# Sequential Mutation of a Nanobody Against Macrophage Migration Inhibitory Factor from *Kandleria*

The target was macrophage migration inhibitory factor (MIF) from *Kandleria*, and the binder was a nanobody.

Target sequence: MPFLRFTTNRTLTLQQDRKLKEAAGKVISLFPGKSERALMMHIEDNQIMYYQGDEQDAMYVDCKIYRHANKEERQAFTEALMDKVEEITAIPKSNIYLTIQEFDEFGFNGKLNG

Starting nanobody sequence: QVQLQESGGGLVQAGGSLRLSCAASGNILKNNRVGWYRQAPGKEREFVAGIFRGYTNEADSVKGRFTISRDNAKNTVYLQMNSLKPEDTAVYYCAAFTLKELEWYWGQGTQVTVSS

Structure prediction before any mutation:
Amino acid sequence: MPFLRFTTNRTLTLQQDRKLKEAAGKVISLFPGKSERALMMHIEDNQIMYYQGDEQDAMYVDCKIYRHANKEERQAFTEALMDKVEEITAIPKSNIYLTIQEFDEFGFNGKLNG
Amino acid sequence: QVQLQESGGGLVQAGGSLRLSCAASGNILKNNRVGWYRQAPGKEREFVAGIFRGYTNEADSVKGRFTISRDNAKNTVYLQMNSLKPEDTAVYYCAAFTLKELEWYWGQGTQVTVSS
Repeated sequence: MPFLRFTTNRTLTLQQDRKLKEAAGKVISLFPGKSERALMMHIEDNQIMYYQGDEQDAMYVDCKIYRHANKEERQAFTEALMDKVEEITAIPKSNIYLTIQEFDEFGFNGKLNG
Repeated sequence: QVQLQESGGGLVQAGGSLRLSCAASGNILKNNRVGWYRQAPGKEREFVAGIFRGYTNEADSVKGRFTISRDNAKNTVYLQMNSLKPEDTAVYYCAAFTLKELEWYWGQGTQVTVSS
């Protein structure tokens, strides 16, 4: 029950969208019990974004997960996903922000879980 | 060629214990996410327990009864299963998810049968 949102001011091609989907689906497995089968993701390209006061190419990744991962898992997830975003989009890692929110309660399959 | 080999499965009475072992070729278990998954007939494969860089996690259904551990000297990961219940009956798979390739590697599975 993870949710990932990718937000960028870059225009992404269909191939880049598919590669981000594929990469996210693999990397989410670094969280215990998570898999692509339970992953929901949203890609928002062509957004108005400023970084350091300029229209630099940028990417924000918002990660929301049910339950908690340990620090090493969150670190490995962050590093692997940032590497993939840079590889796929050419946005440098210095222009990528990623946040992780962990939830004790998460609604899925018609119920509040937790 | 990466290979994972499970052992230690078998038939056991409810309340009993088993220890599963997962031996790997090469050093695939080092620095990667390694875990145990199980699949009962007609059901989807489900997460049981995992170990990553010394941190362990167990699924809620087995927490307190199953413990994952690693023996670095033997390049082996273990699943200690205590207080076994009939609902634990399944094929148990060892799996590794590699950070470098972002790929899954699966063992062939070992049958665990818990009789009432």

All structures and outcomes described here were computed, the outcomes resting on a model's own assessment of each interface; nothing was measured.

1. The first variant combined two mutations, Asn57→Ser in CDR2 and Leu102→Val in CDR3, and was predicted to be strongly advantageous, so it became the parent sequence. Asn57 had packed against the target's Pro32, whereas Ser57 packed against Asn70 and hydrogen-bonded to Glu72. Val102 kept its predecessor's contacts with Lys26, Val27 and Lys84. The modelled pose also shifted, and the binder's Arg33 gained a salt bridge with Glu72. A small polar side chain probably suited the surface near Asn70 and Glu72, but the two mutations were not separated.

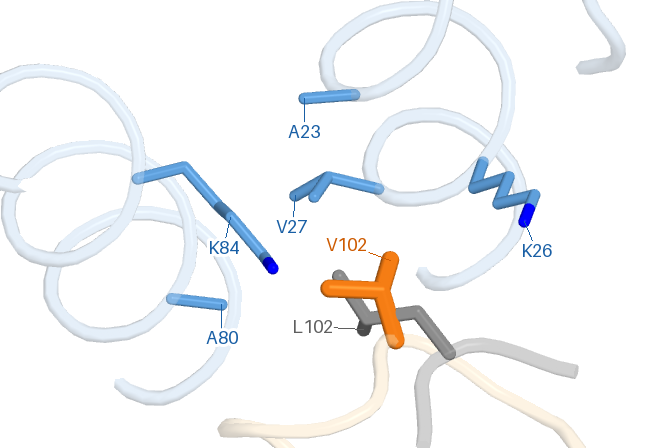
Close-up of Leu102→Val, with the old side chain in gray, the new one in orange and target residues Ala23, Lys26, Val27, Ala80 and Lys84 in blue. The close-ups each come from a single predicted structure, whose polar contacts are dashed; only those that persist from model to model count as bonds in the text.

2. The second variant carried Arg33→Asn in CDR1 and Gly50→Ile in CDR2, and was predicted to be severely damaging; the parent sequence was retained. Arg33 had packed against the target's Leu30 and Ala76 and formed salt bridges with Glu72 and Glu73, while Gly50 had only grazed Glu72. The model could not place the variant reliably, so no new contacts can be described. Asn33 is shorter and uncharged, and could not have replaced the salt bridges, although the bulkier residue at position 50 may have contributed equally.

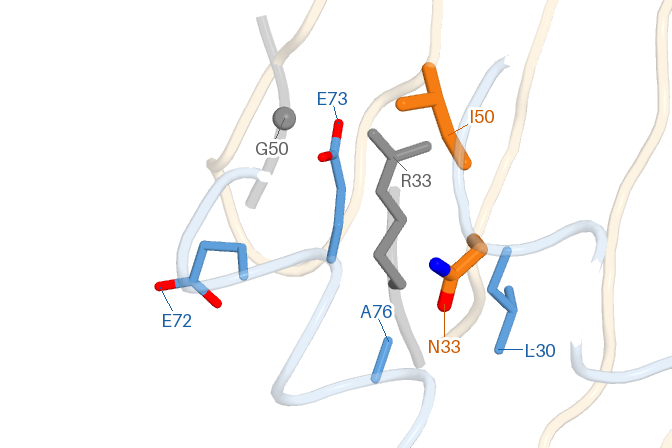
Close-up of Arg33→Asn and Gly50→Ile, with target residues Leu30, Glu72, Glu73 and Ala76.

3. Next, Gly50→Glu and Tyr55→Asp were introduced together in CDR2. This variant was predicted to be severely damaging and was not carried forward. In the parent sequence, Tyr55 had packed against the target's Lys71, Glu72 and Gln75, and Gly50 had made slight contact with Glu72. No dependable pose was obtained for the variant. Both mutations placed negative charge near Glu72, which makes electrostatic repulsion a likely contributor, though the share of each mutation remained unknown.

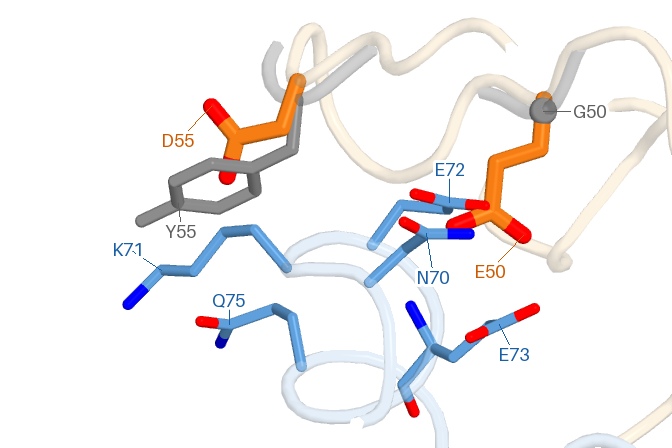
Close-up of Tyr55→Asp and Gly50→Glu, the variant laid onto the earlier design's pose, with target residues Asn70, Lys71, Glu72, Glu73 and Gln75.

4. Phe52→Leu and Ser57→His, both in CDR2, formed the fourth variant, which was predicted to be severely damaging and left the parent sequence unchanged. Phe52 had packed against Glu72, Gln75, Ala76 and Glu79 of the target; Leu52 retained only Glu72. His57, by contrast, gained contacts, packing against Pro32, Asn70 and Glu73 and hydrogen-bonding to the latter two. Those additions evidently did not compensate in the prediction. The smaller, non-aromatic side chain at position 52 offers a plausible reason, but the pairing left it unproven.

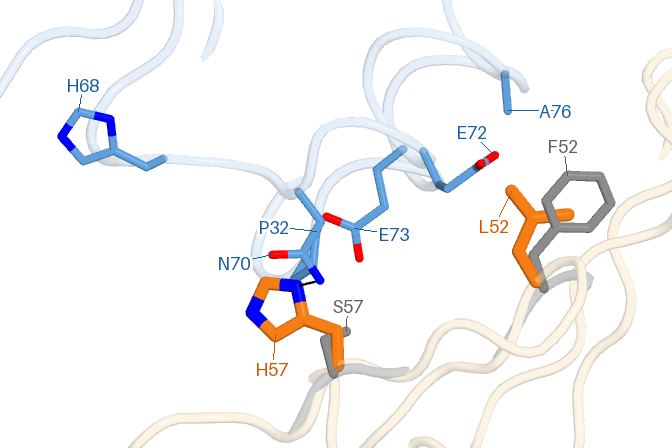
Close-up of Ser57→His and Phe52→Leu, the old binder laid onto the new pose, with target residues Pro32, His68, Asn70, Glu72, Glu73 and Ala76.

5. The fifth variant joined Gly50→Arg in CDR2 to Leu99→Lys in CDR3. It was predicted to be severely damaging, and the parent sequence stood. Leu99 had packed against the target's Glu79 and Ala80, and Gly50 had lain at the margin of Glu72. The model settled on no trustworthy placement for the variant. Although both new positive charges had glutamates nearby, opposite charge alone was apparently insufficient; the loss of a hydrophobic side chain beside Ala80 may have mattered, as may the added bulk at position 50.

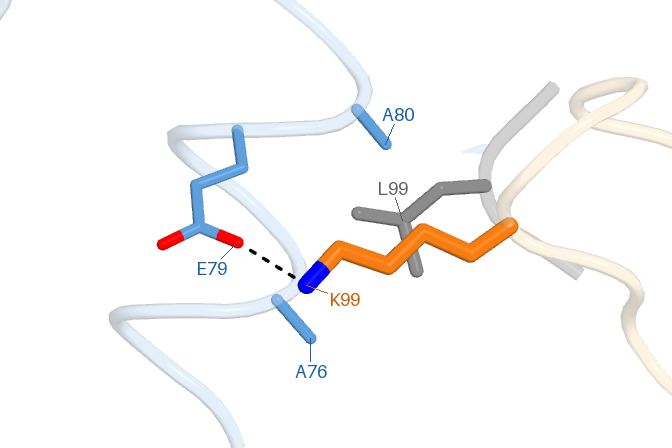
Close-up of Leu99→Lys, with target residues Ala76, Glu79 and Ala80.

6. A single mutation, Arg33→Tyr in CDR1, was predicted to be advantageous and was adopted into the parent sequence. Arg33 had combined packing on the target's Leu30 and Ala76 with salt bridges to Glu72 and Glu73. Tyr33 gave up the salt bridges but packed against all four residues. The backbone hydrogen bond from the binder's Lys100 to Lys84 was also lost, without reversing the predicted gain. The likely reason is that the aromatic side chain suited this mixed surface better than a charged one.

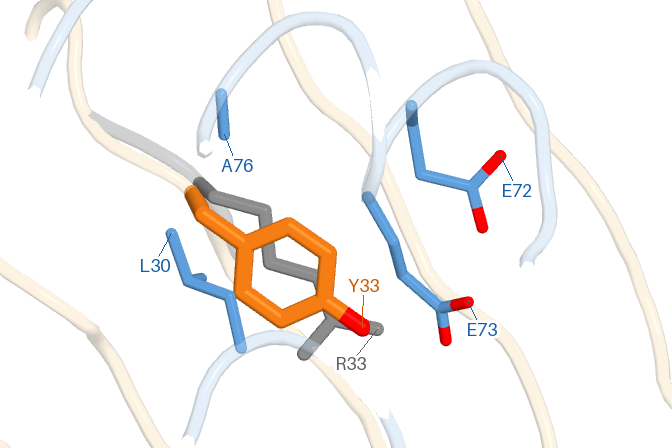
Close-up of Arg33→Tyr, with target residues Leu30, Glu72, Glu73 and Ala76.

7. Ser57→Ile in CDR2 and Val102→Ser in CDR3 were then tested together; the variant was predicted to be severely damaging and was set aside. Ser57 had hydrogen-bonded to the target's Asn70 and Glu72, whereas Ile57 could only pack against them. At position 102, contact shrank from Lys26, Val27 and Lys84 to Lys26 alone. The backbone hydrogen bond from Lys100 to Lys84 returned, but did not offset these losses. The pair effectively put a nonpolar side chain where a polar one had served, and the reverse, which probably explains the result jointly.

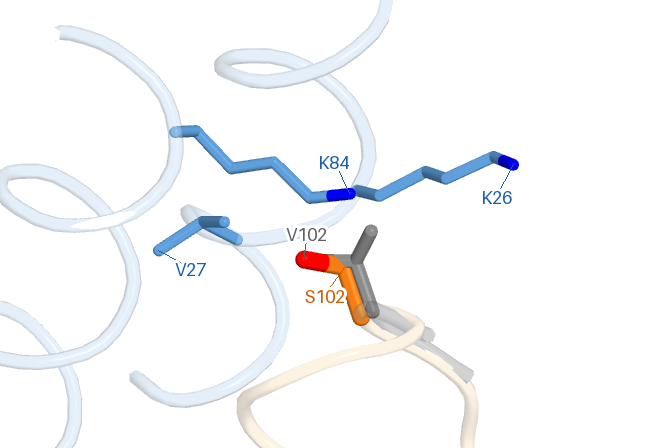
Close-up of Val102→Ser, with target residues Lys26, Val27 and Lys84.

8. Phe97→Arg in CDR3, made alone, was predicted to be severely damaging, and the parent sequence was kept. Phe97 had packed against the target's Lys26, Val27 and Leu30. The variant yielded no pose firm enough to interpret. Because this was the only mutation, the predicted loss can be assigned to it: arginine removed the aromatic ring and brought a positive charge towards Lys26, where repulsion was likely.

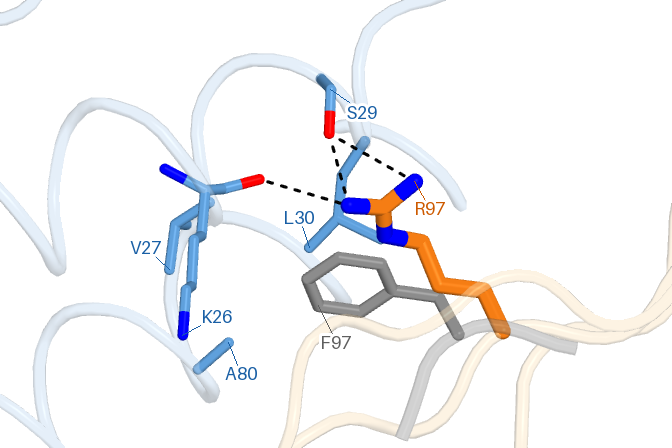
Close-up of Phe97→Arg, with target residues Lys26, Val27, Ser29, Leu30 and Ala80.

9. The ninth variant paired Phe52→Asp in CDR2 with Val102→Ile in CDR3. It was predicted to be severely damaging and was not adopted. Phe52 had packed against the target's Glu72, Gln75, Ala76 and Glu79, and Val102 against Lys26, Val27 and Lys84. No reliable arrangement emerged for either replacement. Aspartate would have brought negative charge close to two glutamates, a probable source of repulsion, whereas Val102→Ile was chemically conservative. Its separate effect nevertheless remained untested.

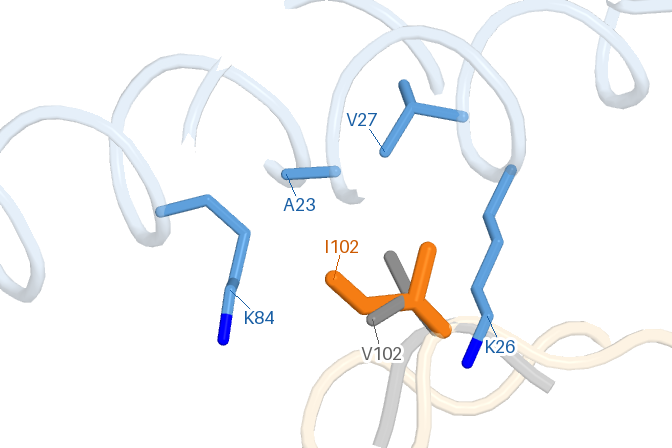
Close-up of Val102→Ile, with target residues Ala23, Lys26, Val27 and Lys84.

10. Thr56→Ser in CDR2 and Val102→Leu in CDR3 gave a variant that was predicted to be advantageous, and both mutations entered the parent sequence. Position 56 touched the target's Glu72 only marginally before and after. Leu102 kept the contacts with Lys26, Val27 and Lys84 and added Ala23, while the backbone hydrogen bond from Lys100 to Lys84 reappeared. Phe97 lost its packing on Val27. The larger hydrophobic side chain at position 102 was the more visible change, though the contribution of Ser56 was not isolated. Since Leu102 was also the starting residue, the gain in the first variant probably did not depend on valine.

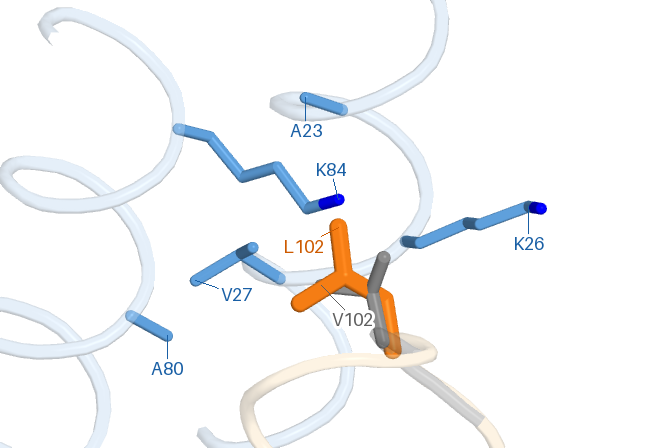
Close-up of Val102→Leu, with target residues Ala23, Lys26, Val27, Ala80 and Lys84.

11. Lys30→Ser and Val34→Met, both in CDR1, were predicted to be tolerated, with essentially no change, and the parent sequence was retained. Neither original side chain had a steady contact with the target, and neither replacement acquired one. The neutral prediction is consistent with positions lying outside the direct interface.

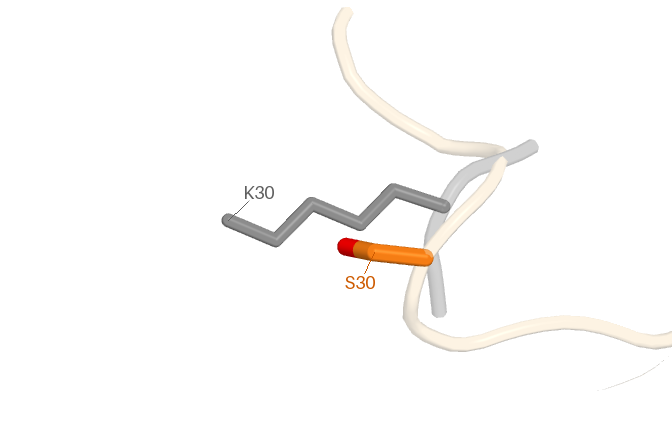
Close-up of Lys30→Ser, with no target residue close enough to be drawn.

12. Lys100→Arg in CDR3 was likewise predicted to be tolerated, and was not carried forward. Position 100 met the target through its backbone, which hydrogen-bonded to Lys84 both before and after the mutation. Exchanging one positively charged side chain for another left that contact intact, which probably accounts for the unchanged prediction.

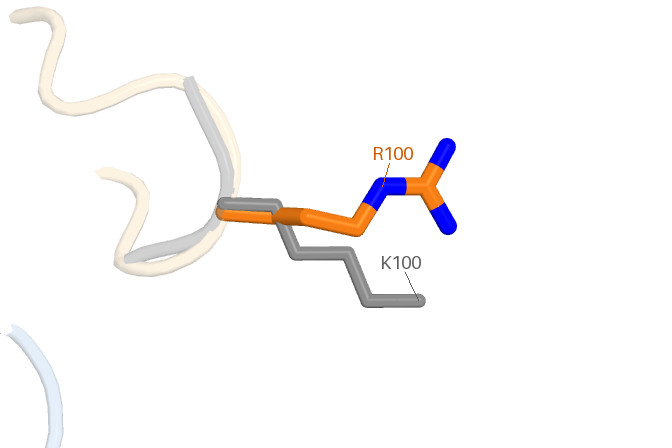
Close-up of Lys100→Arg, with no target residue close enough to be drawn.

13. The thirteenth variant combined Tyr33→Arg in CDR1 with Phe52→Met in CDR2, and was predicted to be severely damaging; the parent sequence remained in place. Tyr33 had packed against the target's Leu30, Glu72, Glu73 and Ala76, whereas Arg33 packed against Leu30 and Glu73 and formed a salt bridge with the latter. Met52 lost Gln75 and Glu79 but gained Glu73. The pose shifted, costing Tyr55 its packing on Lys71 and Gln75, even as Arg53 formed a salt bridge with Glu72. Both mutations removed an aromatic ring, a plausible shared cause.

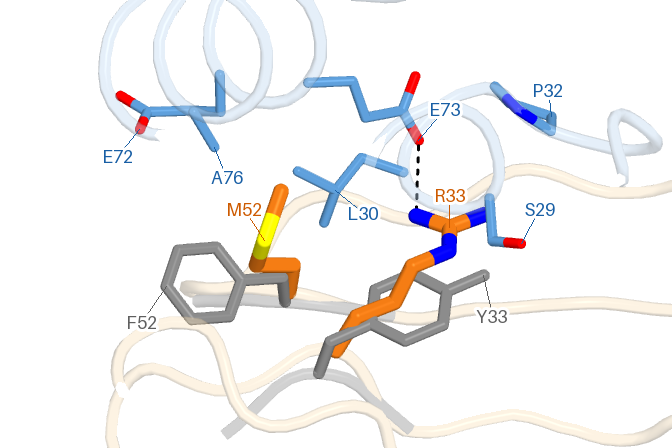
Close-up of Phe52→Met and Tyr33→Arg, the old binder laid onto the new pose, with target residues Ser29, Leu30, Pro32, Glu72, Glu73 and Ala76.

14. Tyr55→Leu in CDR2 and Lys100→Ser in CDR3 were predicted to be tolerated together, and the parent sequence was left as it was. Leu55 packed against the same target residues as Tyr55, namely Lys71, Glu72 and Gln75. Ser100 preserved the backbone hydrogen bond to Lys84. Hydrophobic contact at position 55 thus appeared sufficient without an aromatic ring.

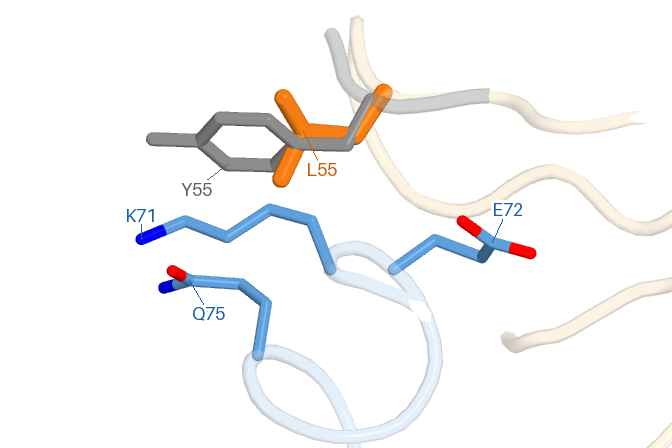
Close-up of Tyr55→Leu, with target residues Lys71, Glu72 and Gln75.

15. In the fifteenth variant, Arg53→Lys and Tyr55→Val were introduced within CDR2. The pair was predicted to be tolerated and was not adopted. Lys53 maintained the salt bridge that Arg53 had formed with the target's Glu79, as expected from its conserved positive charge. The smaller Val55 still packed against Lys71 and Glu72 but lost Gln75, while the backbone of Ser57 gained a hydrogen bond to Glu72.

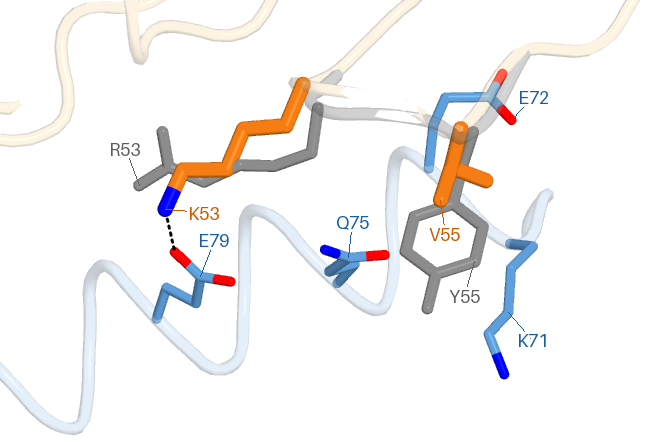
Close-up of Tyr55→Val and Arg53→Lys, with target residues Lys71, Glu72, Gln75 and Glu79.

16. Leu99→Met and Lys100→Ser, neighbours in CDR3, were also predicted to be tolerated, leaving the parent sequence unchanged. Met99 preserved the packing of Leu99 on the target's Glu79 and Ala80 and extended it to Ala76. Ser100 again kept the backbone hydrogen bond to Lys84. One hydrophobic side chain had replaced another at position 99, which probably explains why little changed.

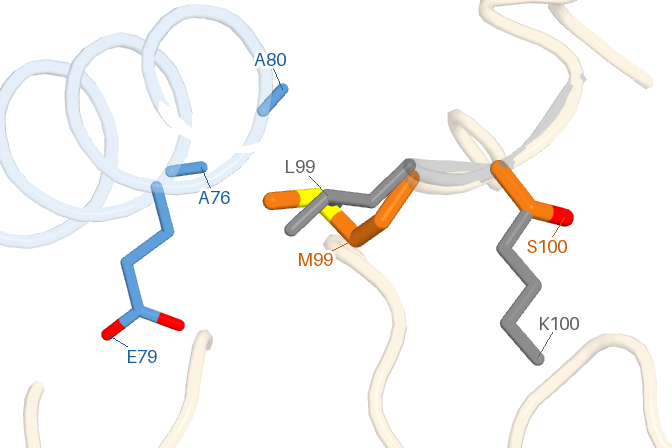
Close-up of Leu99→Met and Lys100→Ser, with target residues Ala76, Glu79 and Ala80.

17. Phe52→Lys in CDR2 and Leu102→Gln in CDR3 were combined next, and the variant was predicted to be severely damaging; it was discarded. Phe52 had packed against the target's Glu72, Gln75, Ala76 and Glu79, and Leu102 against Ala23, Lys26, Val27 and Lys84. The model offered no credible pose to compare. Two hydrophobic side chains had been exchanged for polar ones, so lost packing on both sides of the interface is a reasonable inference, without apportioning the damage.

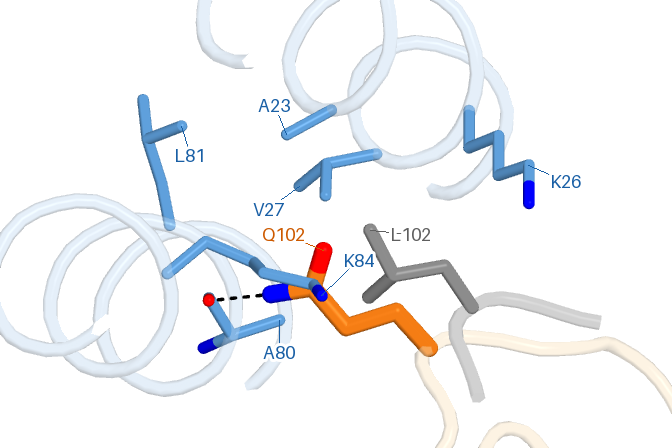
Close-up of Leu102→Gln, with target residues Ala23, Lys26, Val27, Ala80, Leu81 and Lys84.

18. The last variant carried Tyr33→Arg alone. It was predicted to be severely damaging, and the parent sequence was retained. Arg33 hydrogen-bonded to the backbone of the target's Ser29, packed against Leu30 and Pro32, and formed a salt bridge with Glu73, but lost Tyr33's packing on Glu72 and Ala76. The pose shifted: Phe52 lost Gln75 and Glu79, and Arg53 lost its salt bridge with Glu79. The new polar contacts evidently did not compensate for the lost aromatic packing in the prediction.

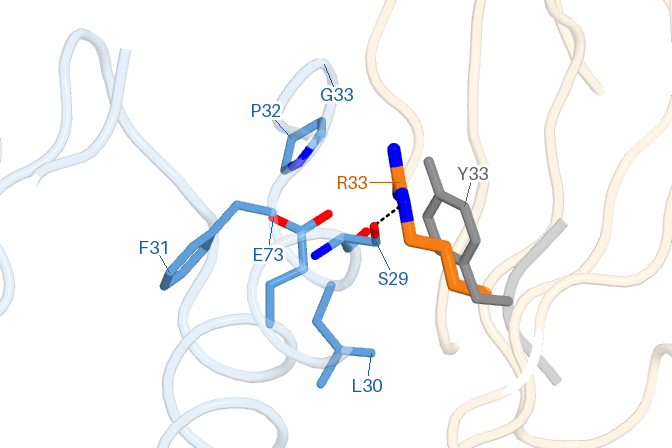
Close-up of Tyr33→Arg, the old binder laid onto the new pose, with target residues Ser29, Leu30, Phe31, Pro32, Gly33 and Glu73.

The best design overall was therefore the parent sequence established by the tenth variant. It differed from the starting nanobody by Arg33→Tyr, Thr56→Ser and Asn57→Ser, and was predicted to be far superior to it.

Final nanobody sequence: QVQLQESGGGLVQAGGSLRLSCAASGNILKNNYVGWYRQAPGKEREFVAGIFRGYSSEADSVKGRFTISRDNAKNTVYLQMNSLKPEDTAVYYCAAFTLKELEWYWGQGTQVTVSS

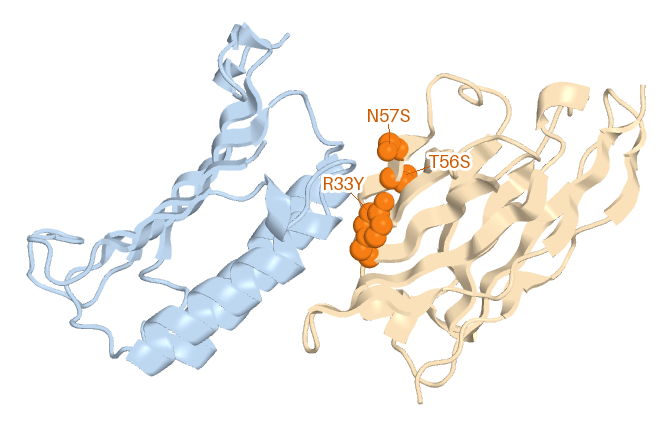
The whole final complex, with the target in pale blue, the binder in pale orange and the side chains that differ from the start as orange spheres.

Taken together, the predictions favored a binder that laid hydrophobic side chains across the target's helical surface and placed polar groups selectively at its edges. Position 33 favored tyrosine over arginine, a preference supported by single mutations in both directions. Phenylalanine was clearly preferred to arginine at position 97, near Lys26. Phenylalanine also appeared important at position 52, where leucine, methionine, aspartate and lysine all accompanied severe predicted losses, though always alongside another mutation.

At position 102, leucine was favored, and polar replacements coincided with damage, again only in combination. Position 99 accepted leucine or methionine, while position 55 accepted tyrosine, leucine or valine; charged residues at either site appeared only in damaging pairs. Serine at position 57 offered hydrogen bonds to Asn70 and Glu72, and a positive charge at position 53 could pair with Glu79. Position 100 contributed through its backbone and tolerated several side chains. Glu103, which formed a salt bridge with Lys26, and Trp104, which contacted Ser29 and Leu30, were never varied, so their importance was inferred from contacts alone.

The predictions advised against placing arginine at positions 33 or 97 and, more tentatively, against replacing Gly50 or adding negative charge near Glu72 and Glu79. An opposite charge nearby was not, by itself, a reason to expect improvement.